Substitutions in a minibinder against a Rhabditida PDZ domain

The target was a PDZ domain-containing protein from Rhabditida.

Target sequence: MEEDRMGMRTQSETIEIMKDEKGLVGISIGGGHPFCPCVYVVQIFDKSPAEVDGSYYYWAADIMYESSPQTRRARTGRWIRAGDEVVAVNGITVKGERKSAVAQLIQCSTNPVKVSLS

Starting minibinder sequence: SSESAEEAQARAIYRVLEKYGGVNLSEDEIQRILNENLGMPFSSAMVKEIISIIKEKGLSPENFKSLFVHV

Predicted starting complex, target first:
Amino acid sequence: MEEDRMGMRTQSETIEIMKDEKGLVGISIGGGHPFCPCVYVVQIFDKSPAEVDGSYYYWAADIMYESSPQTRRARTGRWIRAGDEVVAVNGITVKGERKSAVAQLIQCSTNPVKVSLS
Amino acid sequence: SSESAEEAQARAIYRVLEKYGGVNLSEDEIQRILNENLGMPFSSAMVKEIISIIKEKGLSPENFKSLFVHV
């Protein structure tokens, strides 16, 4: 665990993406063992679930002025972007894994796929 | 066509690297050139993977297919 002066350096957020009829969320991933310990989002494909379900920015803007103790997502959220590190899939930490193993976790998941990003 | 997204991305990387100097590029040059020409970010870790692929297999379009998996 690394930490900056404020203890905020390695925050992650979990998003939920629905796979389409072909079983795809619509991203490409890269990196991973053996070349690096981290798996990254490389591209988000046009009109894919990963892009289209990104209305989170509008929702996040609206909720900045609304705080609800009943919702776990009361803080400003983010959505998946190229360059994000994939740190977990469905709660399974993936640091040090091959990208193919991470891909298999997504491919074999039920909907929604819970992807934790840094 | 029947070309996968991974194949298309691999060829795009090859074309940019070949255009700008191929195996003679430094790590920082590769990162800058790919980021500027391909419209998506390439992390330092991905650039290191690219360099490793070039060293092990050579500079050729098919060798970069393993960089990406579509999910």
């Amino acid at each position: 665990m690394e930490e900056d002066r404020m203890g905020m350096r390695t925050q992650s957020e979990t998003i939920e993406i629905m796979k389409d009829e072909k079983g795809l969320v619509g991203i490409s991933i890269g990196g991973g063992h053996p070349f690096c310990p981290c798996v990254y989002v490389v591209q988000i494909f046009d009109k894919s679930p990963a892009e289209v379900d990104g209305s989170y920015y509008y929702w996040a803007a609206d909720i900045m002025y609304e705080s609800s103790p009943q919702t776990r997502r009361a803080r400003t959220g983010r959505w998946i972007r190229a360059g994000d590190e994939v740190v977990a899939v469905n709660g399974i930490t993936v640091k040090g894994e091959r990208k193919s193993a991470v891909a298999q976790l997504i491919q074999c998941s039920t909907n929604p796929v819970k992807v934790s990003l840094s | 066509s029947s070309e996968s997204a991974e194949e298309a991305q691999a060829r795009a990387i090859y074309r940019v690297l070949e255009k700008y100097g191929g195996v003679n590029l430094s790590e920082d040059e590769i990162q800058r050139i790919l980021n500027e020409n391909l419209g998506m970010p390439f992390s330092s870790a991905m650039v290191k993977e690219i360099i490793s692929i070039i060293k092990e297999k050579g500079l050729s379009p098919e060798n970069f297919k393993s960089l990406f998996v579509h999910v």

All the structures and changes in binding described here came from prediction, and none was measured.

We began with S to Q at position 43, E to D at 56 and V to R at 69, which together seemed to leave predicted affinity where it was. Binder Q43 lay against target Y40 as serine had, and position 56 still had no lasting contact. R69 kept valine's backbone hydrogen bond to target I29 and its packing on K99 and A103, adding packing on I29. The starting binder remained our template, the best design so far.

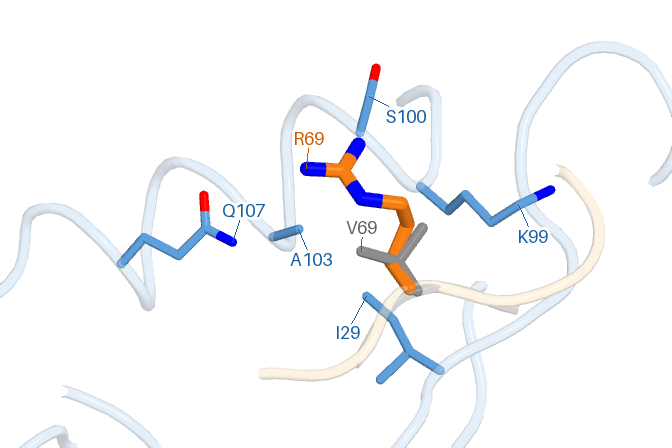
V to R at position 69, with the old side chain gray, the new one orange, and target I29, K99, S100, A103 and Q107 blue. The close-ups each come from a single predicted structure, whose polar contacts are dashed; some don't hold up in repeat predictions, and the text doesn't count them.

V to I at position 69, when placed in the template, left predicted binding unchanged. The larger side chain of this loop residue reached target S100 as well as K99 and A103. The backbone bond to target I29 persisted, and may have mattered more than side-chain size.

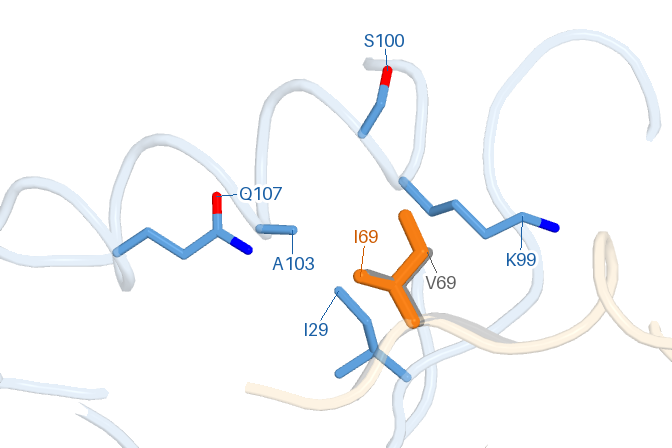
V to I at position 69, with target I29, K99, S100, A103 and Q107.

The computed outcome for A to N at position 45, compared with the template, was a wash. Alanine, in the binder's third helix, had rested on target C36. The polar asparagine only grazed it, and binder S43 lost its packing on target Y40, at no evident cost.

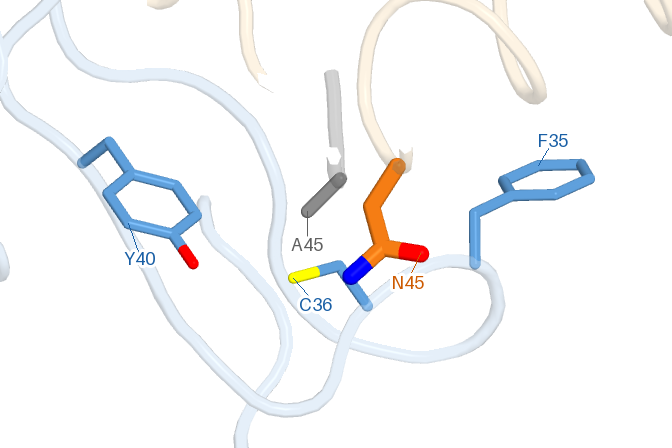
A to N at position 45, with target F35, C36 and Y40.

In silico, the affinity of the design with E to M at position 56 was on par with the template's. Neither side chain engaged the target consistently from this spot in the third helix. A hydrogen bond appeared between binder S43 and target Y40, without a detectable benefit.

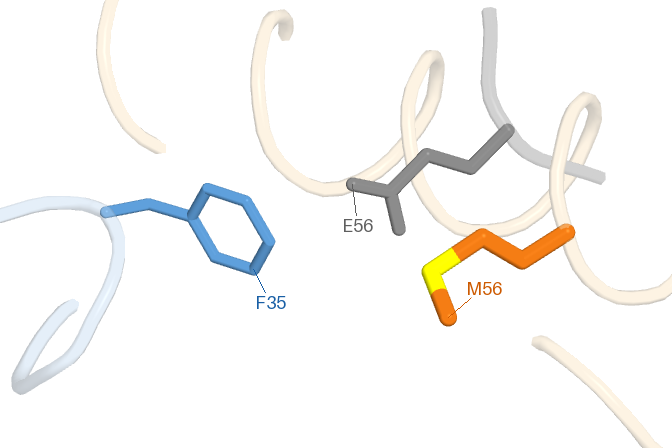
E to M at position 56, with target F35.

Next came E to L at position 49. Relative to the template, predicted affinity was lowered. From the third helix, glutamate had packed on target F35 and formed a salt bridge with target K99. Leucine cannot pair with a charge, which may explain the loss, but this design could not be placed reliably on the target.

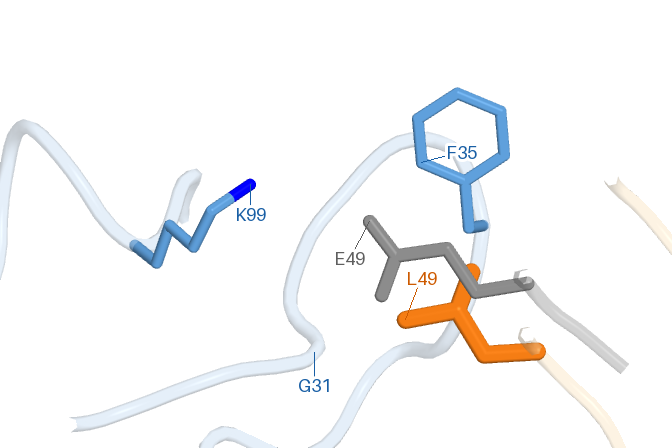
E to L at position 49, with target G31, F35 and K99.

It seemed that L to W at position 67 left predicted affinity lower. Leucine, in the binder's fourth helix, had only brushed target I29, G30, G31 and K99. With tryptophan the binding arrangement was uncertain. Perhaps its bulky rings did not fit so near the target's strand.

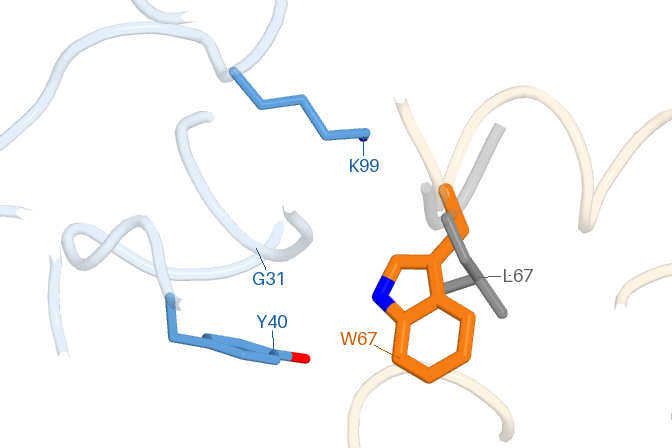
L to W at position 67, with target G31, Y40 and K99.

A to S at position 45, introduced into the template, left modelled binding where it was. Serine leaned on target F35 instead of C36. Elsewhere, binder Q9 lost its hydrogen bond to target S28, and binder M40 and S43 stopped packing on target V42 and Y40, respectively. These contacts appeared dispensable here.

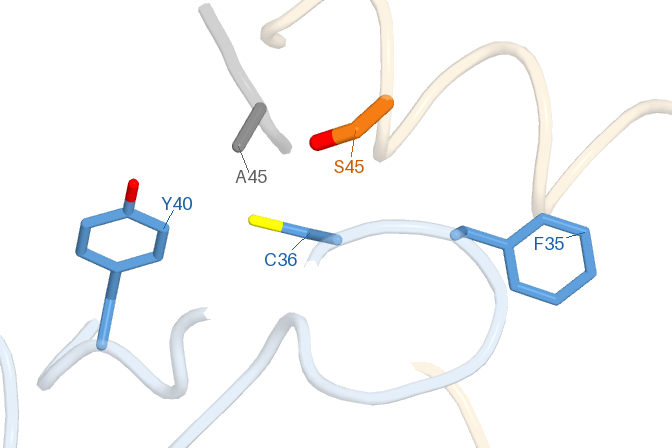
A to S at position 45, with target F35, C36 and Y40.

For Q to E at position 9, the predicted result against the template was a draw. Glutamine, in the first helix, had hydrogen-bonded to target S28 and Q43, whereas glutamate merely skimmed target Q43 and F45. Binder A5, M40 and S43 also lost their packing, so the first helix probably contributed little grip.

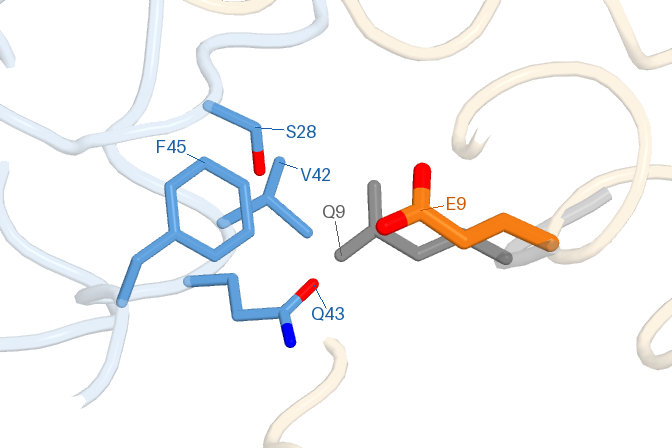
Q to E at position 9, with target S28, V42, Q43 and F45.

In silico, the design with P to A at position 41 improved on the template's affinity. Proline, in a binder loop, had packed on target A82 and G83. Alanine kept the A82 contact and made a backbone hydrogen bond with target V42. Proline has no amide hydrogen to donate, so replacing it plausibly let the loop pair with the target's strand. This design became the template.

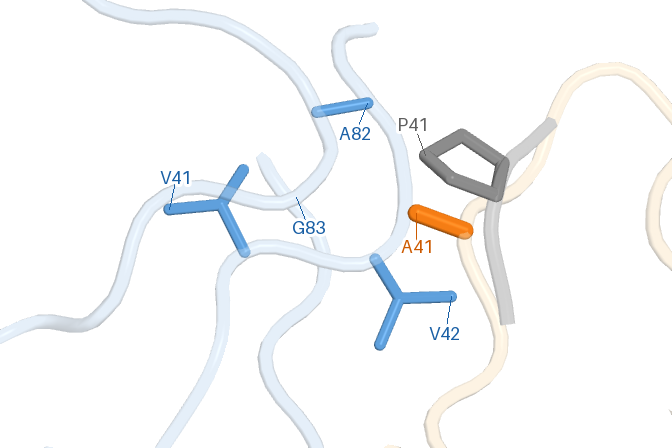
P to A at position 41, with target V41, V42, A82 and G83.

Then came M to N at position 46, L to K at 67 and V to Y at 69. Predicted affinity fell far below the template's, and no trustworthy complex emerged. Binder M46 had packed on target G30 and V42, L67 had lain near target K99, and V69 had paired with target I29. Lost hydrophobic packing, repulsion between lysines or crowding by tyrosine could each have contributed, but we could not separate them.

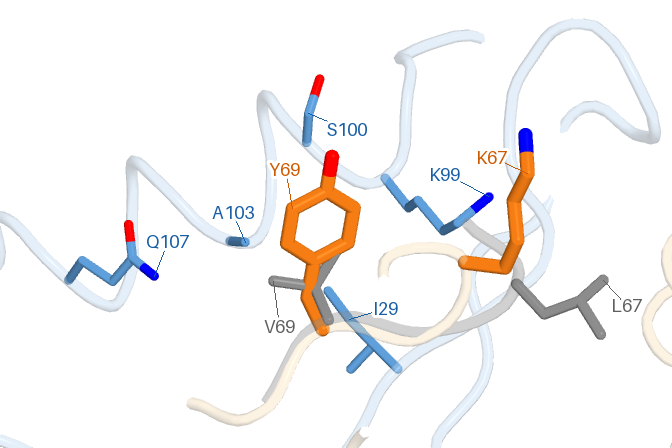
V to Y at position 69 and L to K at 67, with target I29, K99, S100, A103 and Q107.

It appeared that S to P at position 66 left predicted affinity higher. Both residues, in the fourth helix, made a backbone hydrogen bond to target K99, so the contacts did not explain the gain. Proline restricts the backbone and may have steadied the approach to the binder's tail. We carried it forward.

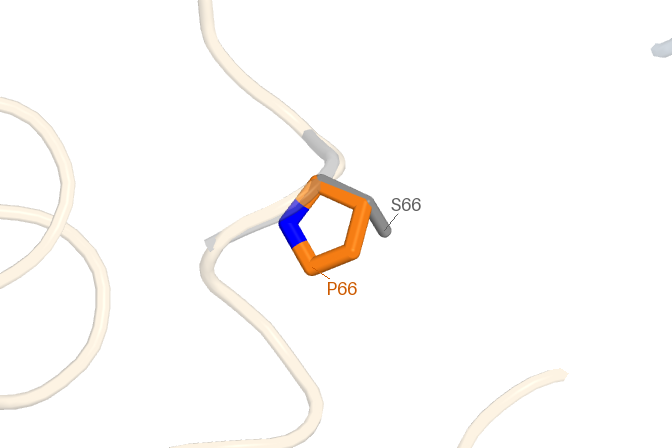
S to P at position 66, with no target residue close enough to draw.

G to P at position 39, when placed in the template, shifted predicted binding favorably. This loop position had only slight contact with target V42 and Q43, before and after, although binder H70 gained packing on target L24. Exchanging flexible glycine for rigid proline may have preorganized the loop holding binder A41. The substitution joined the template.

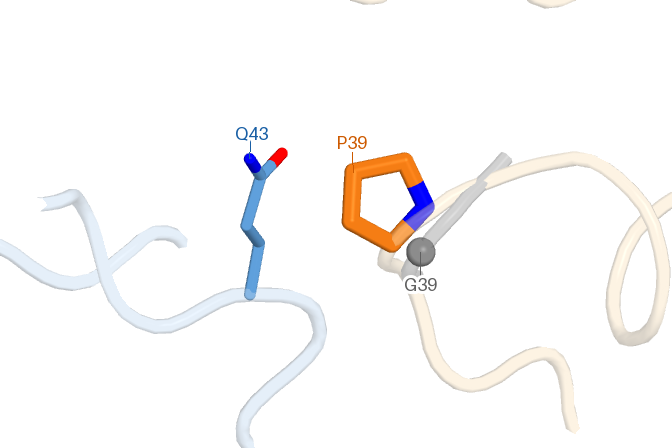
G to P at position 39, with target Q43.

The computed outcome for F to M at position 42, S to V at 52 and V to I at 69, against the template, was a gain. Binder position 42 formed no stable contact either way. Serine 52 had none in this template, while valine packed on target F35, a suitable partner for a nonpolar side chain. Binder I69 again added target S100, but that substitution had been neutral alone in the earlier template. No single change could take the credit, and all three were kept.

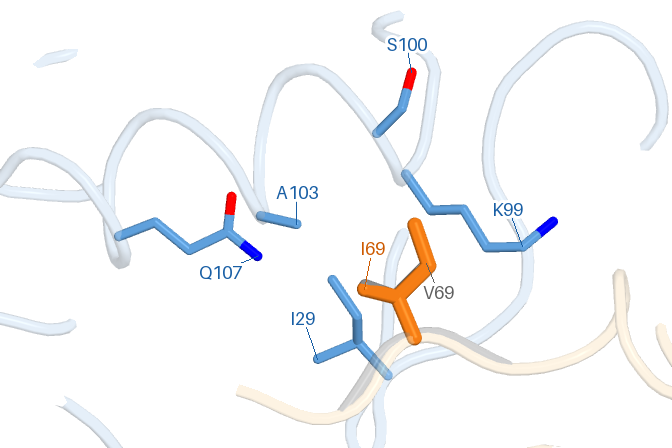
V to I at position 69, with target I29, K99, S100, A103 and Q107.

In silico, the design with E to K at position 62 matched the template's affinity. Neither residue, in the fourth helix, held on to the target, which probably explained why reversing the charge mattered so little.

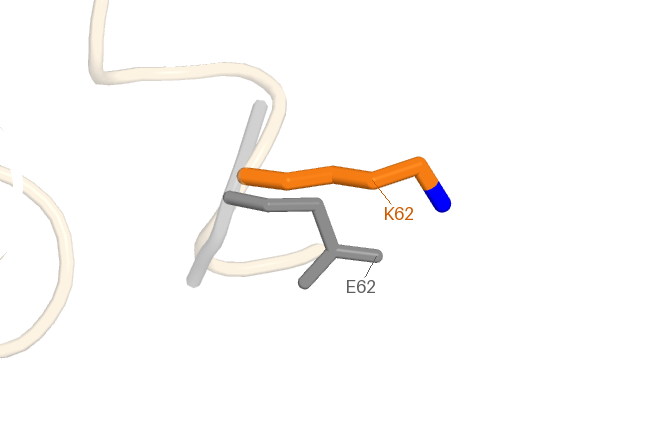
E to K at position 62, with no target residue near enough to show.

We then considered I to V at position 33, E to K at 56 and F to L at 64. Relative to the template, predicted affinity was reduced. None of these helical positions had a lasting target contact before or after, so the interface offered no explanation. Shrinking two hydrophobic residues may have loosened the binder's own core, though the charge reversal could not be ruled out.

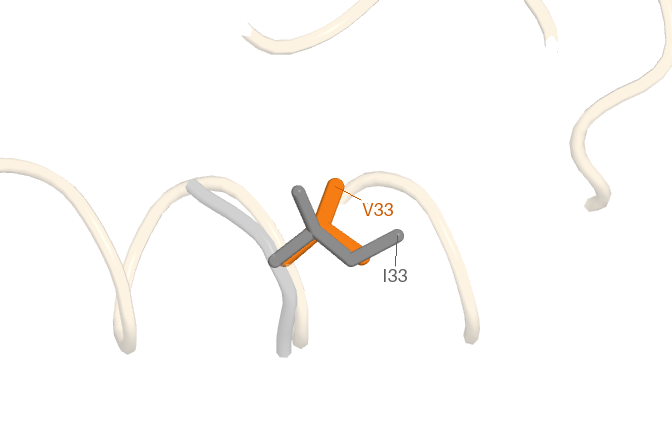
I to V at position 33, with no target residue in drawing range.

V to A at position 47 seemed to leave predicted affinity where it was. Although it followed binder M46 in the third helix, this position had no persistent target contact as either residue, and trimming it was tolerated.

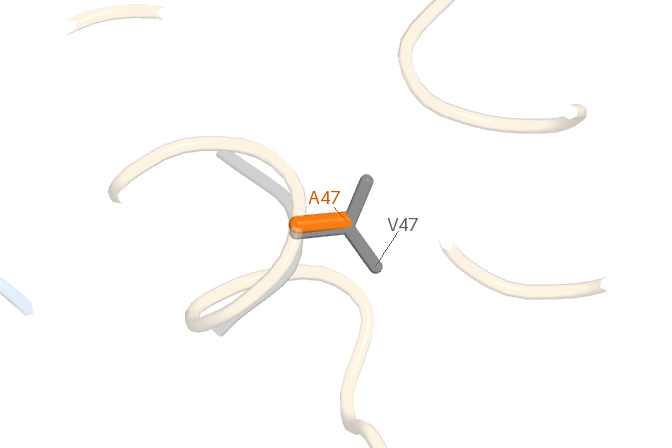
V to A at position 47, with no target residue close enough to draw.

A to I at position 41, A to N at 45 and K to E at 48, placed together in the template, left modelled binding about the same. Binder I41 kept the backbone bond to target V42 and packed on G83 as well as A82. N45 rested on target C36 as alanine had, and position 48 stayed unengaged. This fitted the idea that position 41 chiefly needed a free backbone amide.

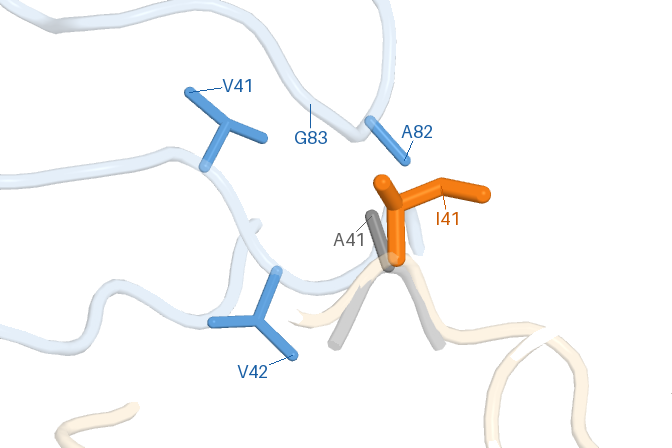
A to I at position 41, with target V41, V42, A82 and G83.

The predicted outcome for V to E at position 23, compared with the template, was a wash. This binder loop residue made no sustained target contact in either form, so the new charge apparently had nothing to pair with.

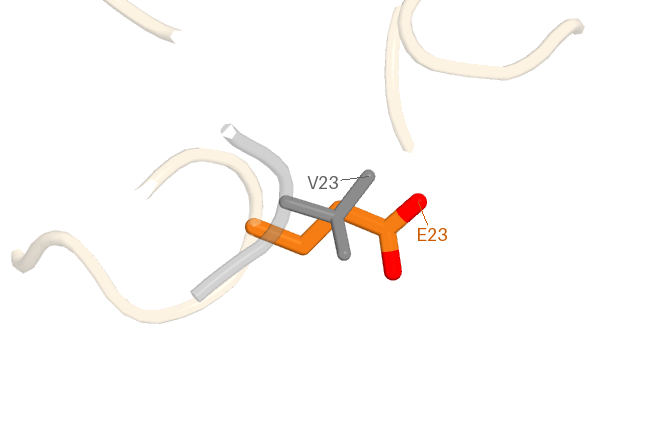
V to E at position 23, with no target residue near enough to show.

The best design overall therefore carried G to P at position 39, P to A at 41, F to M at 42, S to V at 52, S to P at 66 and V to I at 69. It was predicted to bind far better than the starting design, with a confidently modelled interface.

Final sequence: SSESAEEAQARAIYRVLEKYGGVNLSEDEIQRILNENLPMAMSSAMVKEIIVIIKEKGLSPENFKPLFIHV

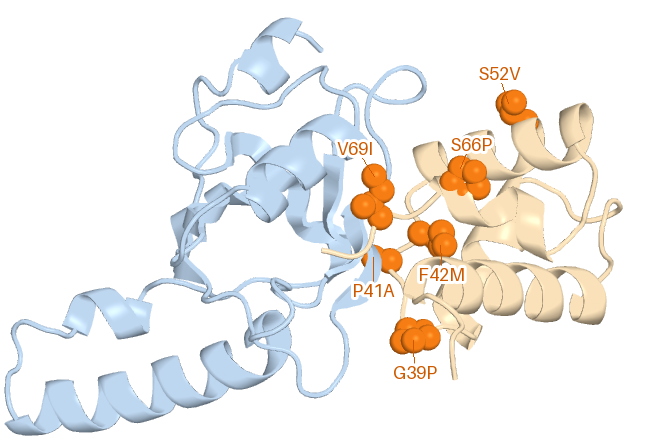
The whole final complex, with the target pale blue, the binder pale orange and side chains that differ from the start as orange spheres.

So what did this target want? The best models featured a binder tail pairing with the target's strand, as PDZ ligands typically do. Binder position 69 hydrogen-bonded to target I29 and accepted valine, isoleucine or, in combination, arginine. The terminal V71, never varied, made backbone bonds to target V25 and I27 and tucked its hydrophobic side chain against I27, A103, I106 and Q107. Binder F68 and H70, also unvaried, packed on target V42 and on L24 and F45, respectively.

Beyond the tail, the predictions favored a residue at binder position 41 able to donate a backbone hydrogen bond to target V42, and prolines at 39 and 66. They supported keeping M46 against target G30, Y40 and V42, and V52 against target F35, though neither was tested alone. Glutamate was preferred to leucine at 49, even though the final model showed its F35 packing without the salt bridge. Binder positions 9, 23, 45, 47 and 62 tolerated what was tried. The predictions argued against proline at 41, leucine at 49 and tryptophan at 67, and against the combinations of N46, K67 and Y69 or of V33, K56 and L64.